The target is a DUF3168 domain-containing protein from Streptosporangiaceae.

Target sequence: MTPLPSRPLVDALLASWRAAVPDTLKIHDAQASPDAEPPYAVAYFDTGMKSGFHRDLTNDGPNELRYQITSVGATRDQAAWVADKMAAAVLGTVATVSGRRVWPAIEEGSQPVRREDDGTALFFATAQYLTRSDPT

Starting nanobody, numbered sequentially along the chain: QVQLQESGGGLVQAGGSLRLSCAASGSLFSLFDVDWDRQAPGKQRELVATINIFGSTEYADSVKGRFTISRDNAKNTVYLQMNSLKPEDTAVYYCNARSISLRGREYDYWGQGTQVTVSS

Structure prediction before any mutation:
């Protein structure tokens, strides 16, 4: 059985979420641009290990894709608003990927809004999700 | 600012075990990929083990089957269990935490290191 690649599912999830949130809420894959201004979200997918170990095959399109959504605001209330929009998008949409059955996402955990400790005045909330898929 | 402190090093006989700890303050480890690196005298620093924010792990070939990296997010701590230690494992061991900031910049934090000495 050929392993399912992760990239098409990641792209489809991002597309579904971007369509489900207001245009003013940017969703970034892995990192926001250096000049990004809140509100925004960052999606962090478990697609591989640090390049020095080359374990790509173990994360190359598995039946279970885990990811974290970090929801960012300039205030506590704005971060909470981003978190609500992202939760609704992730749990309320199901991506379409050719040759796959994709299941609704499951929330595996969430953490409340907190202030970033790195000297910026940003607030964020995190939530962890699982999306399953099978070949058709 | 994130601060990392390693502990648990020491002197041990070949074949023995040690458990290293890396405790973080100033941020939650749950938001970081964490590595253990080591550096022997006169040698370059090398990556030993890594654990990502989802708990997936990877190891250098030289330590596979002997070392185990793990994390306890409730204690804000990452561990390296080192079994079947060999003299060539003698080095200073460093904890390294990597994250992308909320503004998209990559951060890279290092502890001060803990000495592991394995005698034959």
């Amino acid at each position: 059985m050929t392993p399912l690649p992760s990239r098409p599912l990641v792209d489809a999830l991002l597309a579904s979420w971007r369509a489900a949130v207001p245009d003013t809420l940017k969703i970034h894959d892995a990192q926001a641009s250096p000049d990004a201004e809140p509100p925004y979200a960052v999606a962090y997918f478990d697609t591989g290990m640090k390049s020095g170990f080359h374990r790509d095959l173990t994360n190359d399109g598995p039946n279970e894709l885990r990811y974290q959504i970090t929801s960012v605001g300039a205030t506590r209330d704005q971060a909470a608003w981003v978190a609500d929009k992202m939760a609704a998008a992730v749990l309320g949409t199901v991506a379409t990927v050719s040759g796959r059955r994709v299941w609704p996402a499951i929330e595996e955990g969430s953490q409340p809004v907190r202030r970033e400790d790195d000297g910026t005045a940003l607030f964020f909330a995190t939530a962890q999700y699982l999306t399953r898929s099978d070949p058709t | 600012q994130v601060q990392l402190q390693e502990s648990g090093g020491g002197l041990v006989q070949a074949g023995g075990s040690l458990r290293l700890s890396c405790a973080a303050s100033g941020s939650l480890f749950s938001l970081f990929d964490v590595d253990w690196d080591r550096q022997a005298p006169g040698k370059q620093r090398e990556l030993v083990a890594t654990i990502n924010i989802f708990g997936s792990t990877e190891y250098a070939d030289s330590v596979k089957g002997r070392f185990t990296i793990s994390r306890d997010n409730a204690k804000n701590t990452v561990y390296l269990q080192m079994n079947s230690l060999k003299p060539e494992d003698t080095a200073v061991y460093y904890c390294n935490a990597r994250s992308i900031s909320l503004r998209g910049r990559e951060y890279d934090y290092w502890g001060q290191g803990t000495q592991v000495t394995v005698s034959s």

All structures and binding outcomes here are in silico predictions, not measurements.

## Variant 1: L31V, F54Q, Y59W

Relative to the starting design, which was the first baseline, L31V, F54Q and Y59W were predicted to bind about the same. F54, in CDR2, had rested against target Y44, F45, D46, R66, Y67 and Q68. The variant docked differently, with Q54 hydrogen bonding to the backbone of target S110. In CDR1, V31 met target P112 where L31 had met F124, while binder position 59 still only grazed target F53. The new pose offered no clear advantage, so the baseline stayed.

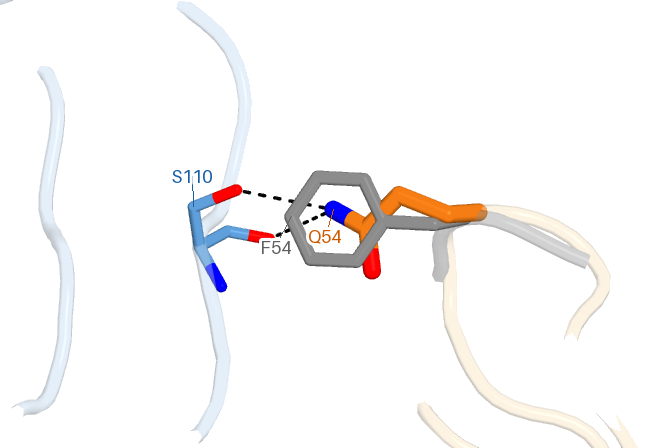
F54Q beside target S110, with the old binder laid onto the new pose, the old side chain gray, the new one orange and the target blue. Here and below, any dashes link polar atoms that lie close in one sampled model; the text follows the consensus of the predictions, so the two can differ.

## Variant 2: I53W, Y59I, Y109K

Against the baseline, I53W, Y59I and Y109K roughly tied on predicted binding. W53 lay against target Y44 and Q68 just as the smaller isoleucine had, and binder positions 59 and 109 lost their marginal contacts. As the pose shifted, binder S27 gained a hydrogen bond to target D117, but Y107 lost its bond to target D118, and L31 and F54 left target F124 and F45 respectively. The gains and losses may have cancelled, and nothing was kept.

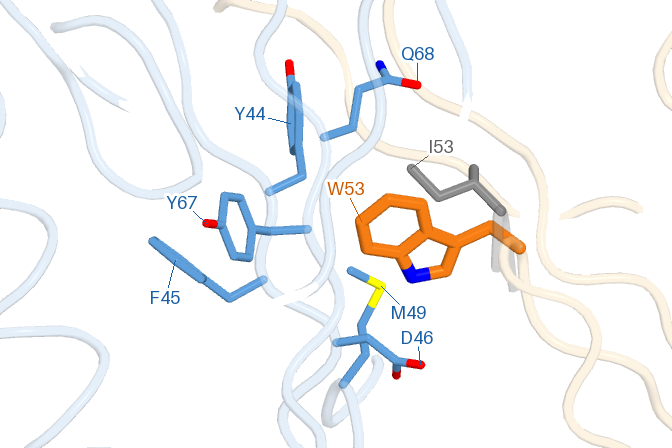
I53W with target Y44, F45, D46 and Q68.

## Variant 3: G26D, F54I, Y107G

G26D, F54I and Y107G made for a worse predicted binder and were dropped. The variant could not be placed reliably, so only the old contacts offer clues. Y107G removed the CDR3 side chain that had leaned on and hydrogen bonded to target D118. F54I took the ring off the patch around target Y44, and G26D put an acid near target D117. Any of these could have hurt.

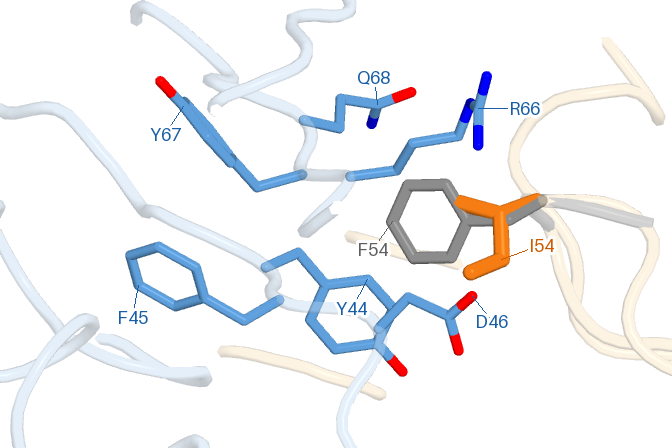
F54I laid onto the earlier pose, with target Y44 to D46 and R66 to Q68.

## Variant 4: F54M, Y59L

After F54M and Y59L, the binder showed a loss in predicted affinity, and the baseline stood. No dependable pose emerged. Y59 had only brushed target F53, so the likelier cause was that flexible methionine replaced the broad contact of the F54 ring poorly. Still, the mutations were not separated, and variant 1 had tolerated losing that ring while docking differently.

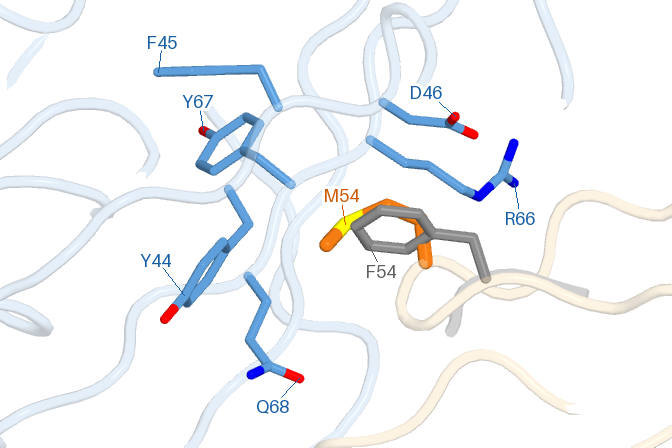
F54M with target Y44 to D46 and R66 to Q68.

## Variant 5: N52Q

On this prediction, N52Q made binding weaker, and it was discarded. N52, in CDR2, had hydrogen bonded to target D46, and the variant had no trustworthy placement. Glutamine carries the same amide one carbon farther out, which suggests that the starting pose depended on the shorter reach of asparagine.

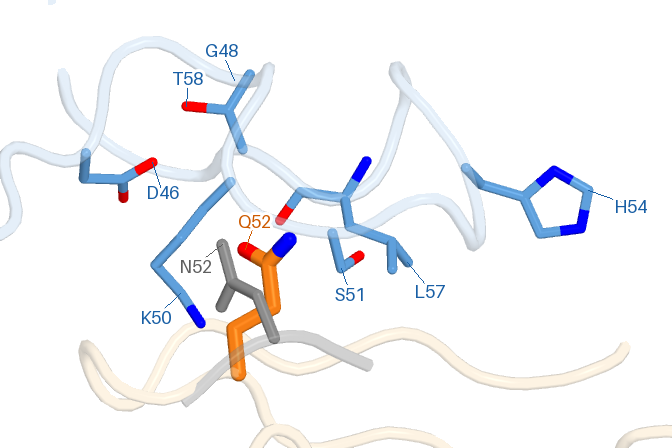
N52Q with target D46, G48, K50 and their neighbours.

## Variant 6: D35S

With D35S, predicted binding held about level. Neither aspartate nor serine made a lasting target contact from this CDR1 position. Binder L31 lost its contact with target F124 at no evident cost. The mutation was not carried forward.

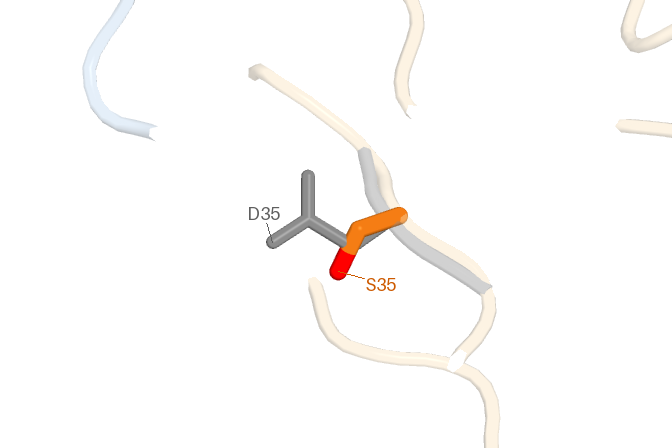
D35S, with the old binder laid onto the new pose and no target residue close enough to draw.

## Variant 7: L31E, Y59T

Relative to the baseline, L31E and Y59T were expected to bind about equally well. Position 31 exchanged a hydrophobic contact with target F124 for a salt bridge to target R114, while T59 skimmed target F53 as tyrosine had. The exchange may have been even in this pose, or Y59T may have masked a benefit. The baseline was unchanged.

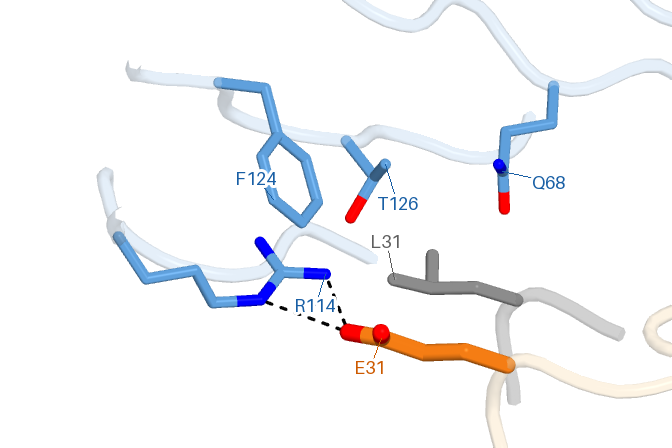
L31E with target Q68, R114, F124 and T126.

## Variant 8: L102K

Against the baseline, L102K lost on predicted binding. L102, in CDR3, had nestled among target V72, E116, L122 and F124, with its backbone hydrogen bonded to target Y40. The lysine variant gave no reliable pose. Burying a charge in this largely hydrophobic pocket probably cost more than target E116 could repay, and leucine stayed.

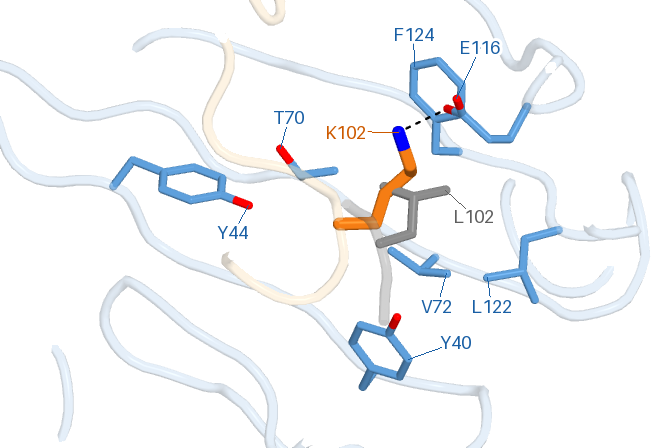
L102K with target Y40, V72, E116, L122 and F124.

## Variant 9: F54A, I100K, S101P

F54A, I100K and S101P made for a better predicted binder, which became the baseline. The pose shifted, and A54 touched target Q128 in place of the broad patch F54 had covered. Binder I53 left target Y44 and Q68, and binder L28 left target R114.

CDR3 now engaged target Y44. K100 lay against it, whereas I100 had contacted target Q31, and the backbone of P101 hydrogen bonded to it, whereas S101 had only grazed target E116 and D118. Binder G104 also gained a backbone-to-backbone hydrogen bond with target A32. Lysine's long carbon chain can lie along an aromatic ring, proline may have steadied the loop, and alanine may have let CDR2 move, but no single mutation can be credited.

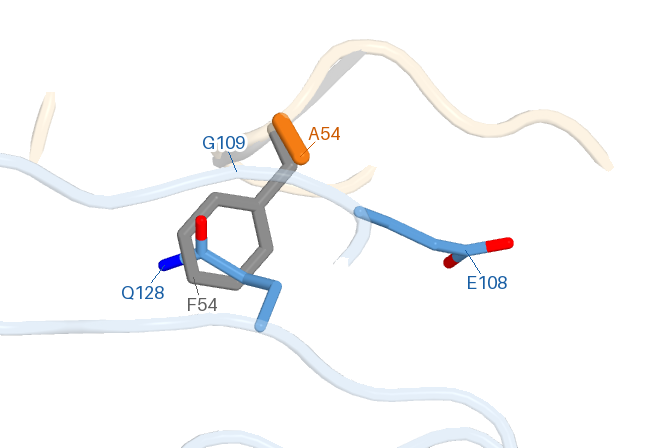
F54A with target E108, G109 and Q128, with the old binder laid onto the new pose.

## Variant 10: P101I

After P101I, computed affinity fell below the new baseline. I101 contacted target V42 and formed a backbone hydrogen bond with target A32, replacing the bond to Y44. The pose moved, bringing binder L28 onto target Q111 and R114 and letting the S30 backbone bond to target Q68. However, A54 left target Q128, K100 left target Y44, and L102 lost its bond to target Y40. Proline apparently held CDR3 in a more useful shape, and it was retained.

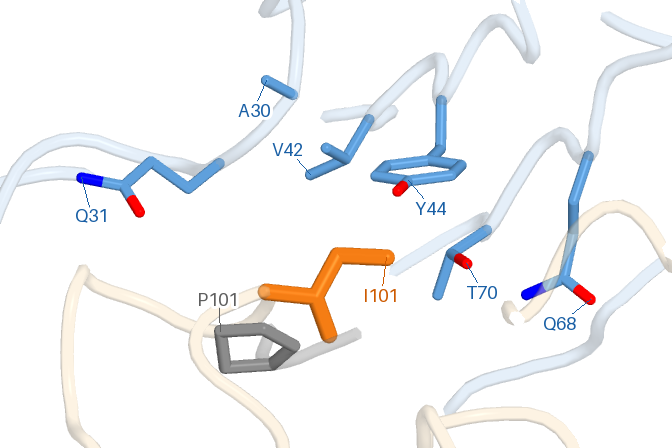
P101I with target A30, Q31, V42 and Y44.

## Variant 11: N52R, I53E, K100P

In the prediction, N52R, I53E and K100P made binding far weaker, and all were dropped. No convincing pose remained. K100P removed the side chain lying on target Y44 and put consecutive prolines in CDR3, which could have distorted the loop. N52 no longer had a stable contact, and I53 only brushed target Q68, Q111 and Q128, but new charges at those positions may also have contributed.

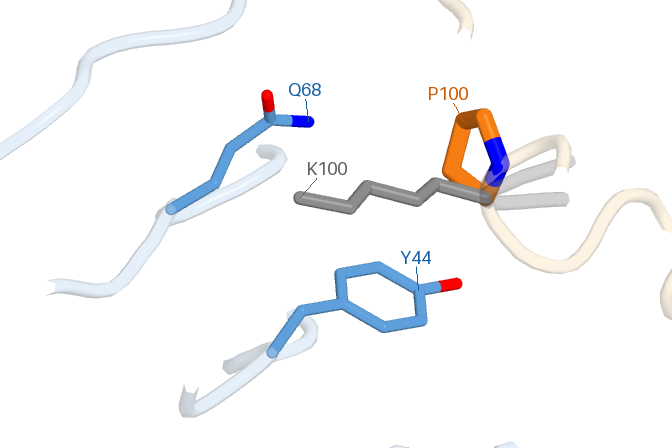
K100P laid onto the earlier pose, with target Y44 and Q68.

## Variant 12: G104S

With G104S, predicted binding worsened sharply. G104 had bonded backbone to backbone with target A32, and the serine variant could not be docked with confidence. That close approach may leave no room for a side chain, or it may need backbone angles that only glycine adopts easily. Glycine was kept.

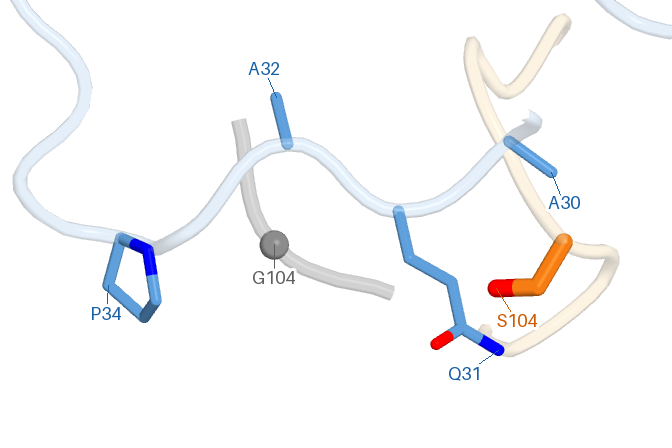
G104S laid onto the earlier pose, with target A30, Q31, A32 and P34.

## Variant 13: L31E

Relative to the baseline, L31E was predicted to bind better, and it was carried forward. As in variant 7, glutamate gave up leucine's contact with target F124 and formed a salt bridge with target R114. Here it came alone, so the gain was its own, plausibly through that charge pair. The earlier tie involved the original CDR2 and CDR3 plus Y59T, so a mutation that looks neutral can be worth retesting in a new background.

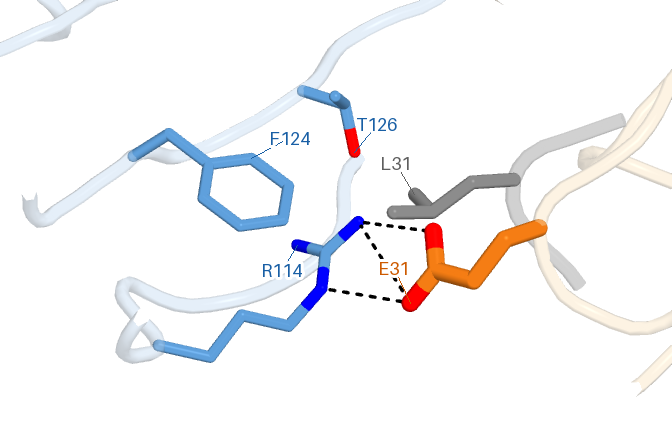
L31E with target R114, F124 and T126.

## Variant 14: S30P, L102R

Against the baseline, S30P and L102R lost heavily on modelled binding and were discarded. R102 formed a salt bridge with target E116 and touched target T70 and F124, but gave up leucine's contacts with target V72 and L122. Its backbone hydrogen bond moved from target Y40 to Y44, and binder E106 came off Y44 as the pose shifted.

Position 30 had no lasting contact either way, although proline could have altered CDR1. Taken with L102K, the result suggests that the pocket prefers a hydrophobic side chain even when a salt bridge is available.

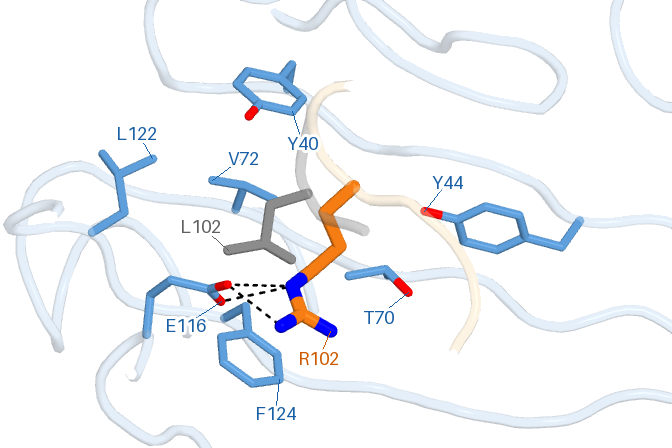
L102R with target Y40, Y44, T70, V72, E116, L122 and F124.

## Variant 15: S56R

S56R made for an essentially unchanged binder in the prediction. S56, in CDR2, had touched target R66 and hydrogen bonded to target E108. Arginine still touched R66, but lost the hydrogen bond and brought like charges together. A new contact between binder I53 and target T126 may have compensated. Serine stayed.

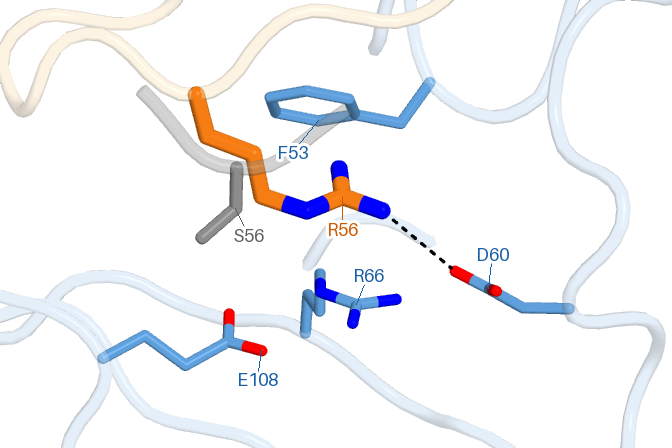
S56R with target F53, D60, R66 and E108.

## Variant 16: I53M, E58R

After I53M and E58R, the binder showed a gain in predicted affinity and became the baseline. E58, in CDR2, had sat near the acidic target residues D46 and E64. R58 instead formed a salt bridge with D46 and lay against target D60, though it also came close to the positive target R66. M53 contacted target Q111 as isoleucine had. Turning repulsion into attraction at position 58 is the likelier explanation, but neither mutation was tested alone.

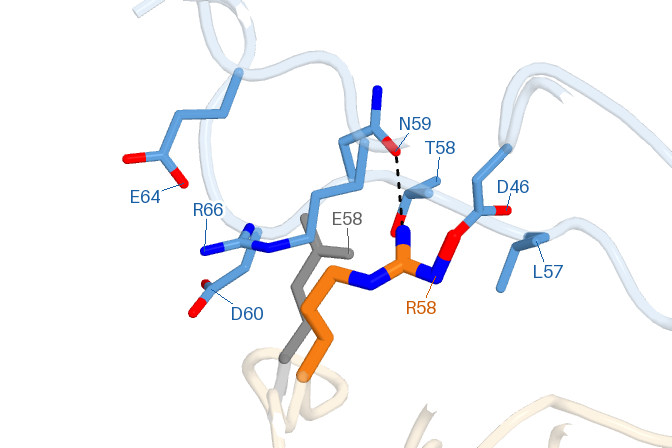
E58R with target D46, D60, E64 and R66.

## Variant 17: G104Y

On this prediction, G104Y made binding much weaker, and it was rejected. Tyrosine rested against target P34, but the backbone hydrogen bond to target A32 was gone. Both a small and a large replacement had now done badly, which supports a need for glycine's backbone geometry here.

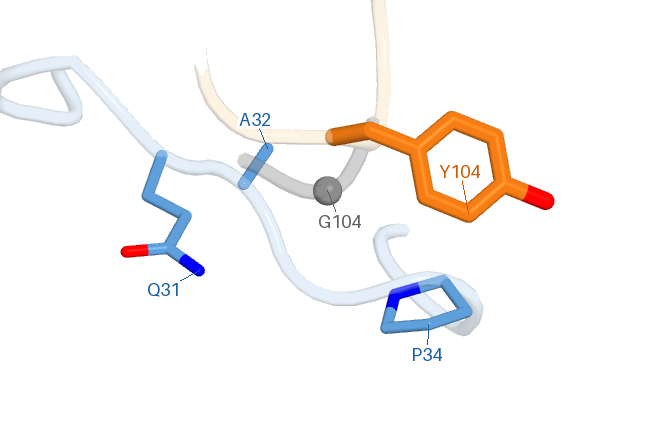
G104Y with target Q31, A32 and P34.

## The resulting design

The best design was variant 16, which carried L31E, I53M, F54A, E58R, I100K and S101P. It was predicted to bind far better than the start, and its interface was modelled with confidence.

Final sequence: QVQLQESGGGLVQAGGSLRLSCAASGSLFSEFDVDWDRQAPGKQRELVATINMAGSTRYADSVKGRFTISRDNAKNTVYLQMNSLKPEDTAVYYCNARSKPLRGREYDYWGQGTQVTVSS

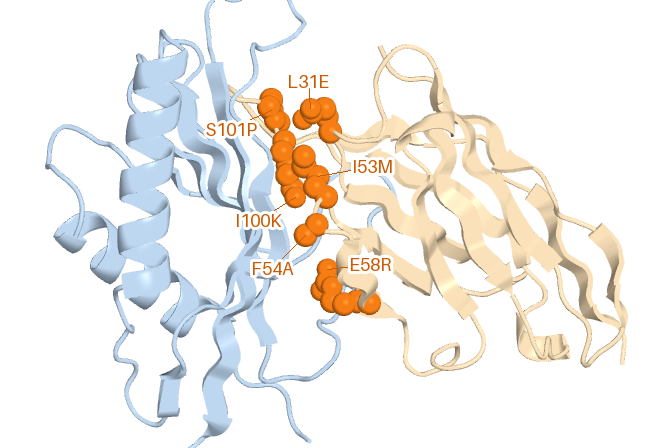
The whole final complex, with the target pale blue, the binder pale orange and the side chains that differ from the start as orange spheres.

## What this target wants

The predictions favor a binder anchored through CDR3. They call for hydrophobic leucine at 102, among target V72, L122 and F124, and glycine at 104, bonding to the backbone of target A32. Proline suits 101, where its backbone bonds to target Y44. K100 lies along the same tyrosine, although its contribution was never isolated.

Around that anchor, they favor complementary charges: glutamate at 31 facing target R114 and, less certainly, arginine at 58 facing target D46 and D60. In the final pose, CDR2 also supplies a small alanine at 54 against target E108 and Q128, methionine at 53 against target Q111, and serine at 56 bonding to target E108, though arginine was tolerated there. Binder framework residues R45 and L47 rest on target F53 and L57 respectively.

The predictions argue against a positive charge at 102, a side chain at 104, or isoleucine in place of proline at 101. At each of these positions, new contacts failed to make up for the ones lost.